The starting design was a 64-residue minibinder against a Streptomycetaceae protein N-acetyltransferase of the RimJ/RimL family. It sat with the second of its two helices against the target and its C-terminal loop reaching in among the target's strands. Every structure and effect on binding described here was computed, so each is a plausible estimate rather than a measurement.

Target sequence: MTLHSSHDGGRLVLTQGRLTLREQLPDDAAQLADGKPASLVWIDGVPGDGTSRAASMTVAAAKAGVYQPGWGLFAVIRTEDGVAVGGTGFHGPPDHGSVEIGYDLSESARGEGWATDAARALSEWALAQPEVMVVLATTEPENVASQAVLERVGFTRVADRGELWAYELTSPPA

Starting binder: MSEREREREREFNRAHAPALKRLLAFLDEVEANGLAEDPETREEILRLIKLIFRVDWPADEGRS

Co-folded model of the target and the binder:
Amino acid sequence: MTLHSSHDGGRLVLTQGRLTLREQLPDDAAQLADGKPASLVWIDGVPGDGTSRAASMTVAAAKAGVYQPGWGLFAVIRTEDGVAVGGTGFHGPPDHGSVEIGYDLSESARGEGWATDAARALSEWALAQPEVMVVLATTEPENVASQAVLERVGFTRVADRGELWAYELTSPPA
Amino acid sequence: MSEREREREREFNRAHAPALKRLLAFLDEVEANGLAEDPETREEILRLIKLIFRVDWPADEGRS
């Protein structure tokens, strides 16, 4: 599935098949952190708690002057109808060739492969960037669903990060 | 809420609070000393933010 990237009003937008990832700039993130929709329609009416927490940290990064466009939070959107079903994104800009991703899905969107699609698209875009050599992800040892997502995208397990299982991707997903 | 879910919340809170506290204290120091433009200071802020992100926003489809 071909990944397309573009910019819309300074926002990075990624599309791949049924999935659109739309960057949430600091002003959007301020609304999401407060549980507001940021002009998006969410499958459960509001952003999920995980997305709101990520948005809070996006706001903190912007306040501290360290936010970098393209390396932040994205709404996971169904291309067909424009409905947001979760969040994904980077914890920060590349550091020594490495970026780390996170994601969460709204409850009503789980079990439909959206996390796999989001992690695939975001990781593919990241590995196409000249400063990125590896994409990292961590998940809880008990989170079998997320482990399966990472394995389906092509991540391989590496040394744990504290209590979390850690995974790496070094080649673009198929 | 299951006991497993409660344990995850406790672990999350334990790891998150020290890092967030350090970040907030560091931002106060940065402002108080006029260091917002210093490259080493900006690098440390990014490090703390990434630590909090890992705790707050790992790869999580939302466990059953």

From helix 2, binder Ile45, Ile49, Ile52 and Phe53 leaned on a target helix carrying Ala54, Met57, Ala61 and Ala64, while binder Arg54 formed a salt bridge with target Glu100. The binder's loop, from Trp57 to Glu61, added packing and a run of backbone hydrogen bonds.

## Round 1: R42I

Binder Arg42, in helix 2, hydrogen-bonded to the backbone of target Gly65. Changing it to isoleucine was predicted to diminish binding. The variant could not be placed reliably, perhaps because an isoleucine side chain cannot donate that bond.

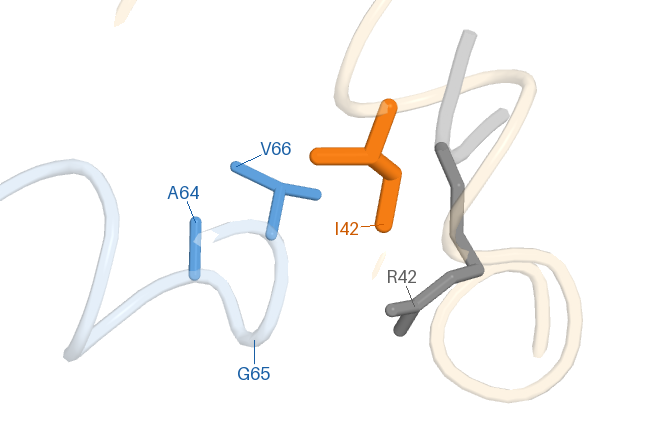
R42I laid onto the earlier pose near target Gly65 and Val66, with the old side chain gray, the new one orange and target residues blue. In every panel, a dashed line is a polar contact in that particular model; only those that persist from model to model count as bonds in the text.

## Round 2: R63H

Near the binder's C-terminus, Arg63 only grazed target Arg110, Glu140 and Asn143. With histidine there, the design ranked about the same, and the change was not kept. His63 brushed target Arg110 and Ala145, suggesting that neither side chain contributed much.

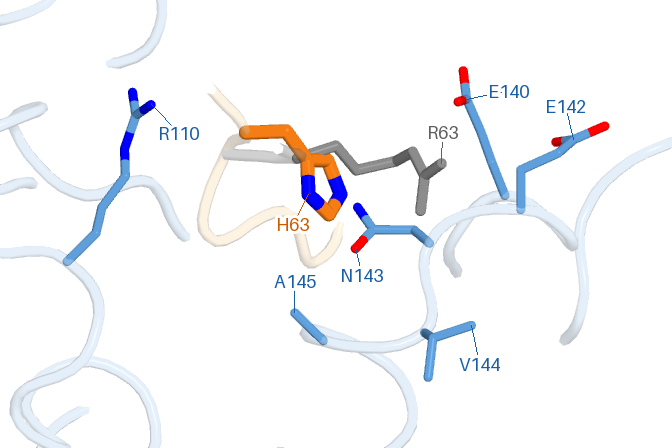
R63H beside target Arg110, Glu140, Asn143 and Ala145.

## Round 3: I49R/A59K

Binder Ile49 rested on target Met57 and Ala61. In the binder's loop, Ala59 packed against target Tyr103 and Leu150, its backbone bonded to target Thr138, Thr139 and Ser146. The double change ranked worse and gave no dependable complex. Long, charged side chains probably suited these nonpolar contacts poorly, though their separate effects are unknown.

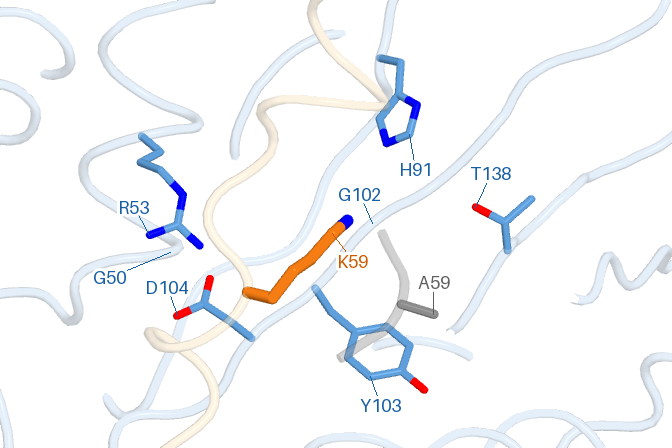
A59K laid onto the earlier pose near target Gly102, Tyr103 and Thr138.

## Round 4: R42I/W57D

The change at binder Arg42, which bonded to target Gly65, returned alongside aspartate in place of Trp57. That tryptophan filled a pocket lined by target Gly50, Ala54, Leu73, Gly87, Thr88, Gly89, Gly102 and Tyr103, and hydrogen-bonded to target Asp104. The variant was expected to be a weaker binder, and its placement was uncertain. Burying a carboxylate there is probably costly, but R42I alone had already ranked worse.

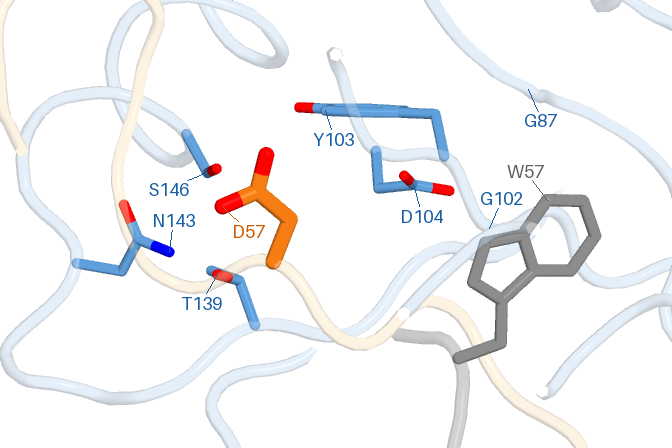
W57D laid onto the earlier pose near target Gly87, Tyr103 and Asp104.

## Round 5: L23Q

Binder Leu23, in helix 1, made only glancing contact with target Met57. Glutamine was expected to reduce affinity, and no trustworthy pose emerged. So slight a contact does not explain this; the leucine may have helped hold the binder's helices together.

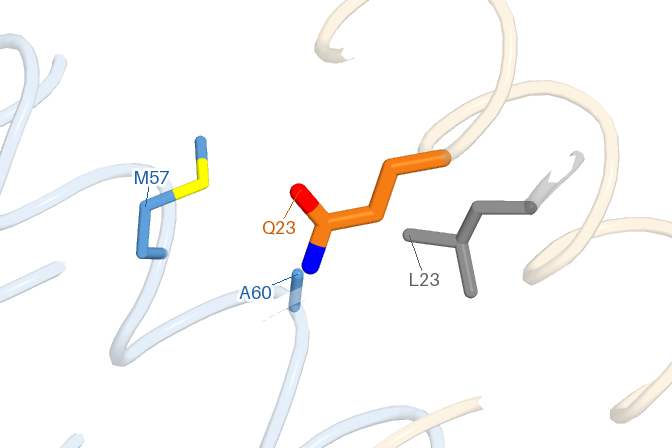
L23Q near target Met57 and Ala60.

## Round 6: W57I

Isoleucine replaced binder Trp57 in the target's glycine-rich pocket. This ranked worse, leaving the starting sequence as the working design. There was no reliable pose to inspect, but hydrophobicity alone seemed insufficient: a short, branched side chain probably cannot lie along the strands as a flat ring does.

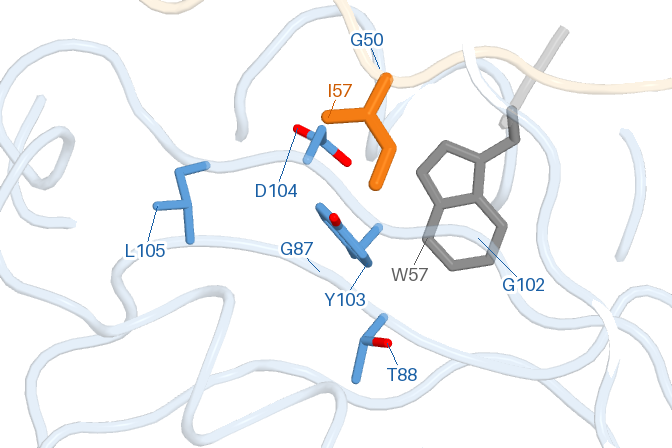
W57I laid onto the earlier pose among target Gly50, Gly87, Gly102 and Tyr103.

## Round 7: F53S

Binder Phe53, in helix 2, packed against target Ala54, Met57 and His91. Serine was predicted to boost binding, and this became the working design. Of those partners, Ser53 kept only His91. Binder Trp57 shifted from target Gly50 and Gly87 toward His91, and binder Arg63 gained a salt bridge to target Glu140. The rigid phenyl ring may have hindered the seating of the neighbouring loop.

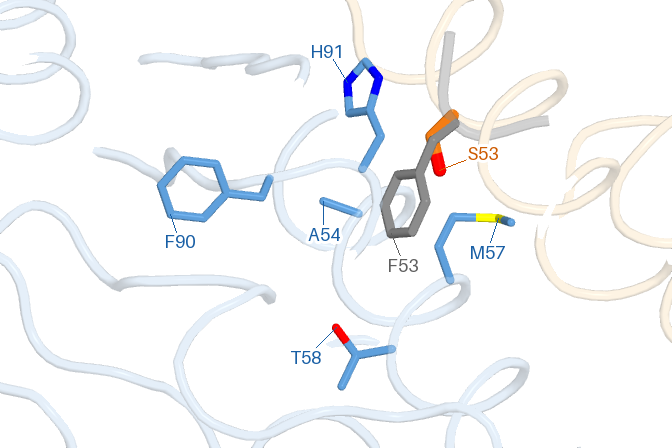
F53S beside target Ala54, Met57 and His91.

## Round 8: D60L

Asp60, in the binder's loop, hydrogen-bonded to target Asn143 and, backbone to backbone, to target Tyr103. Leucine left predicted binding essentially unchanged and was not adopted. The backbone bond survived while the Asn143 bond went, so the carboxylate appeared dispensable.

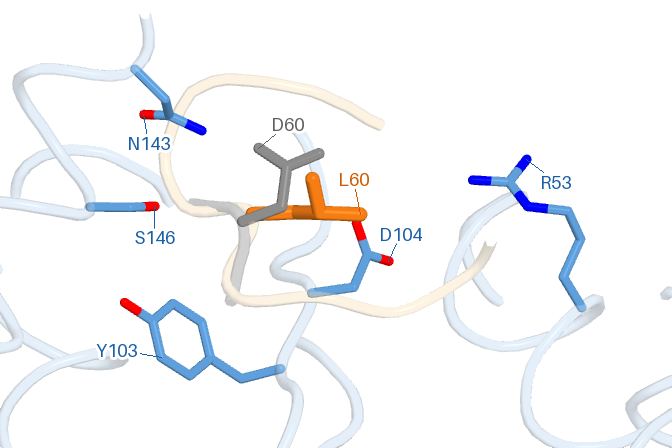
D60L near target Tyr103, Asn143 and Ser146.

## Round 9: I52V/A59V

Valine replaced both binder Ile52, which touched target Met57, and binder Ala59, which touched target Tyr103 and Leu150. The pair ranked level with the working design and was not carried forward. Val52 still reached Met57, while Val59 added target Ile101, Gly102 and Thr139. Modest nonpolar changes seemed tolerated, although opposing effects could have cancelled.

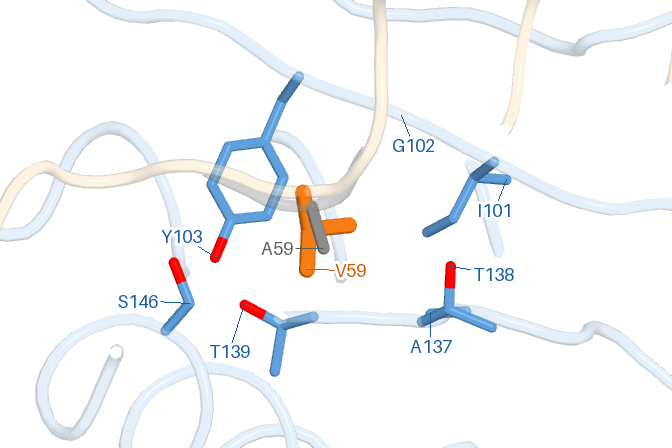
A59V among target Ile101, Gly102, Tyr103 and Thr139.

## Round 10: A59D

Binder Ala59, tucked against target Tyr103 and Leu150, next became aspartate. A weaker binder was expected, and the complex was poorly defined. A charge in this snug site would presumably lose its water without finding a compensating partner.

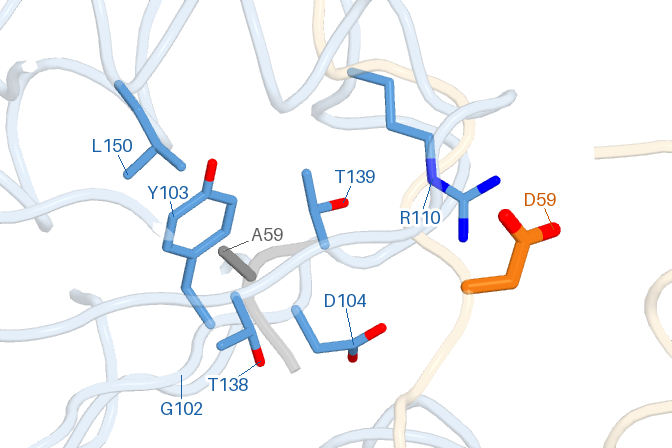
A59D laid onto the earlier pose near target Tyr103, Thr138 and Leu150.

## Round 11: W57F

Binder Trp57 now lay against target Ala54, Leu73, Thr88, Gly89, His91, Gly102 and Tyr103. Phenylalanine was expected to enhance affinity and joined the working design. Its ring regained target Gly50 and Gly87 and stopped packing against His91, although the backbone bond to that residue remained. The smaller ring probably fitted more comfortably while retaining the flat face that isoleucine and aspartate lacked.

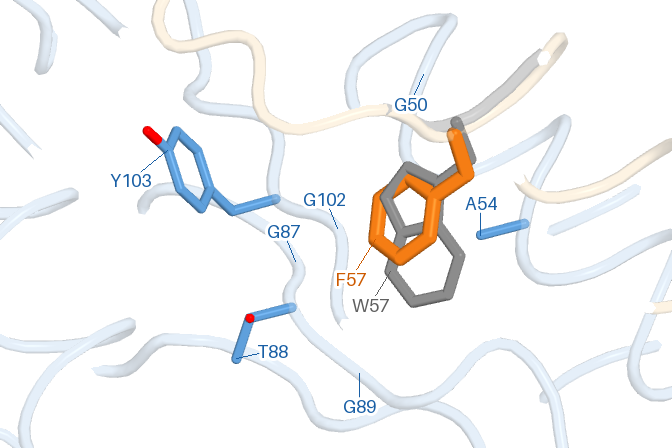
W57F among target Gly50, Ala54, Gly87, Gly89 and Tyr103.

## Round 12: P58L

Binder Pro58 shared a backbone hydrogen bond with target Tyr103. With leucine in its place the design ranked far worse, and no convincing pose was found. Proline restricts its own backbone, so it likely held the loop in a shape that paired with the target strand.

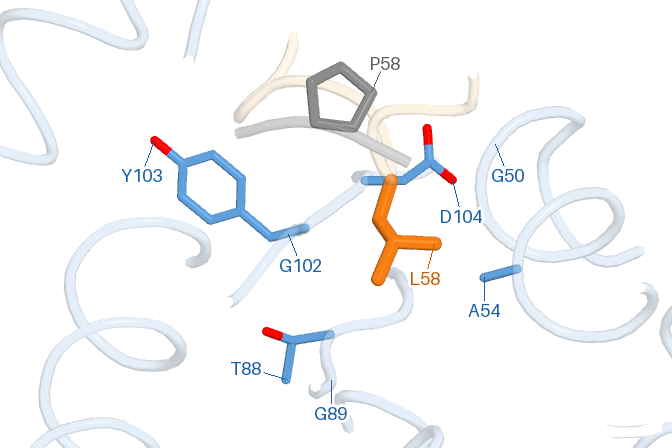
P58L laid onto the earlier pose near target Gly102, Tyr103 and Asp104.

## Round 13: F12R/K50R

Binder Phe12, in helix 1, by now only skimmed target Glu140. Binder Lys50, in helix 2, touched target His91 and Gly92, bonded to the Pro93 backbone and formed a salt bridge with Asp95. Arginine at both positions was predicted to boost binding greatly, and both were kept.

Arg12 formed a salt bridge with target Glu140 and packed against target Arg53, despite their like charges. Arg50 lay against target His91 and Asp95 and retained the Pro93 bond. A new anchor for helix 1 is a plausible explanation, but neither change was tried alone.

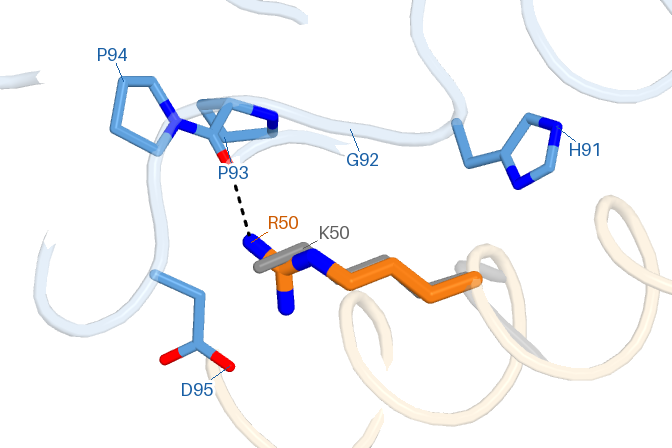
K50R beside target His91, Pro93 and Asp95.

## Round 14: D60G

Binder Asp60 still bonded to target Tyr103 and Asn143, and sat near the like charge of target Glu140. Glycine was predicted to diminish binding, so aspartate stayed. Gly60 retained only the backbone bond to Tyr103. Since leucine had lost the Asn143 bond without penalty, added loop flexibility was the likelier cause.

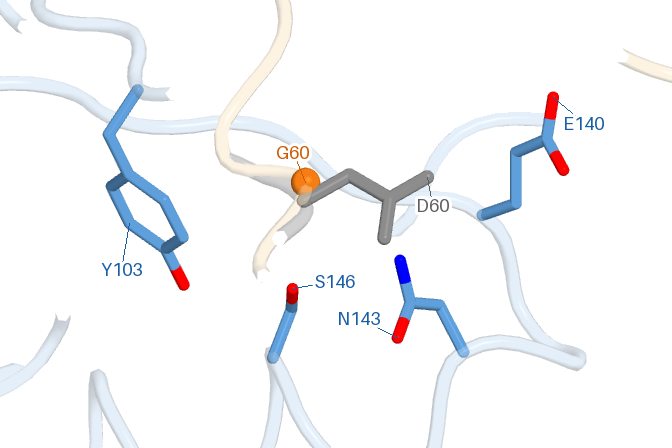
D60G near target Tyr103, Glu140 and Asn143.

## Round 15: R4Y/H16L

In the binder's first helix, Arg4 rested on target Glu142 and His16 on target Arg53. Changing them to tyrosine and leucine ranked worse, and both changes were dropped. Tyr4 found no consistent partner, Leu16 merely brushed target Ser56, and binder Arg12 no longer packed against target Arg53. Either change could have loosened helix 1 from this polar surface.

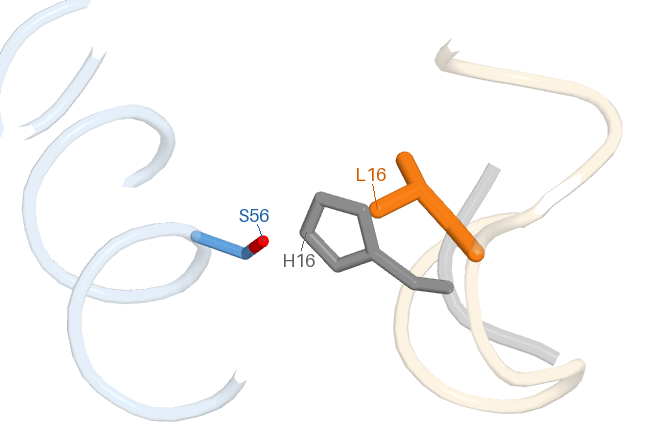
H16L near target Ser56, with the old binder laid onto the new pose.

## Round 16: S53L

Binder Ser53 touched only target His91. Leucine made no appreciable difference to expected affinity, and serine was retained. Leu53 recovered target Ala54 and Met57, so those contacts apparently added little, and phenylalanine's drawback was probably its size or shape rather than its hydrophobicity.

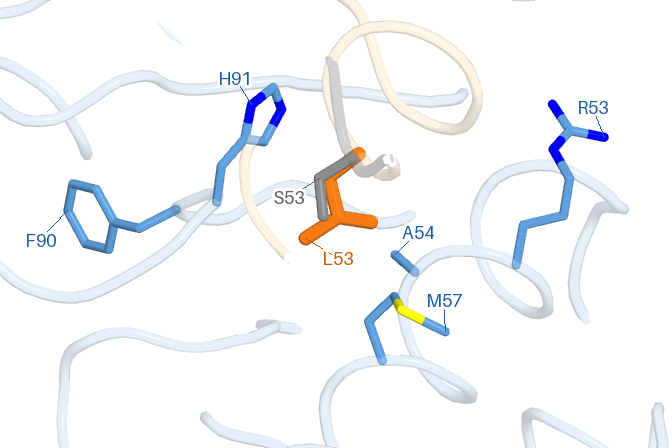
S53L beside target Ala54, Met57 and His91.

## Round 17: D56S

At the end of helix 2, binder Asp56 packed against target Arg53 and hydrogen-bonded to it through the backbone. The serine variant ranked better and became the working design. Ser56 kept both interactions, while binder His16 took over from Leu20 in touching target Met57. These small shifts do not clearly explain the gain.

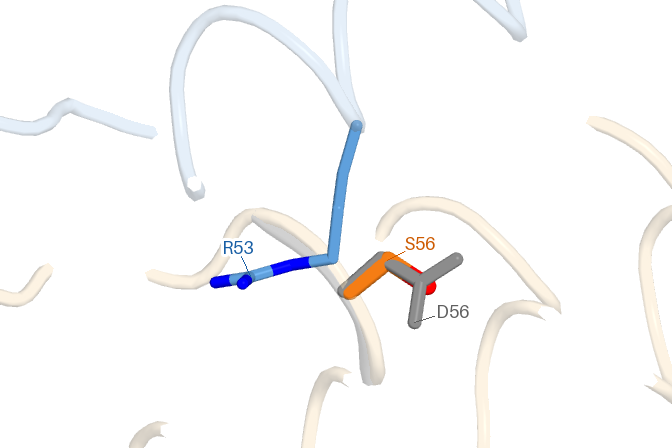
D56S beside target Arg53.

## The best design and what the predictions favor

The best design carried F12R/K50R/F53S/D56S/W57F. It ranked far better than the start, and its interface was predicted with confidence.

Final binder: MSERERERERERNRAHAPALKRLLAFLDEVEANGLAEDPETREEILRLIRLISRVSFPADEGRS

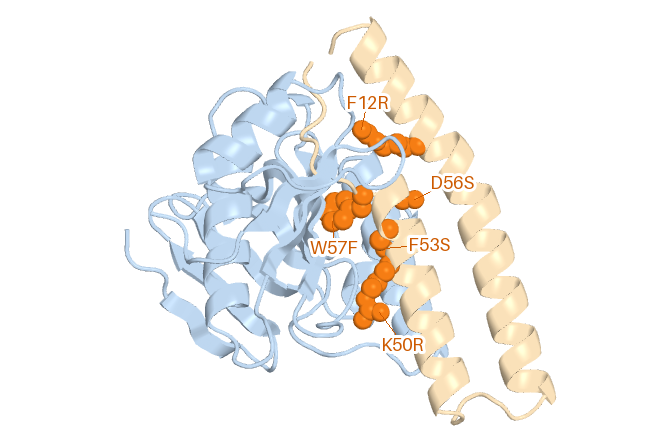
The final complex, with the target pale blue, the binder pale orange and side chains that differ from the start as orange spheres.

Against this target, the predictions favor a well-shaped binder loop that hydrogen-bonds through its backbone to the target's strands. They favor a flat aromatic ring at binder position 57, phenylalanine over tryptophan, followed by proline at 58 and a small nonpolar residue at 59. Position 60 accepted aspartate or leucine.

Along the binder's second helix, the favored design kept nonpolar Ile45, Leu46, Ile49 and Ile52 for packing, with Arg42 and Arg50 bonding to target backbone and Arg54 paired with target Glu100. Serine or leucine suited binder position 53, and serine suited 56. On helix 1, the predictions favor Leu23 and a polar face of Arg4, Arg12 and His16, although those three, like Arg50, were judged only in paired changes.

They argue against a charge at binder position 59, isoleucine at 42 or 57, leucine at 58, glycine at 60, glutamine at 23 and phenylalanine at 53.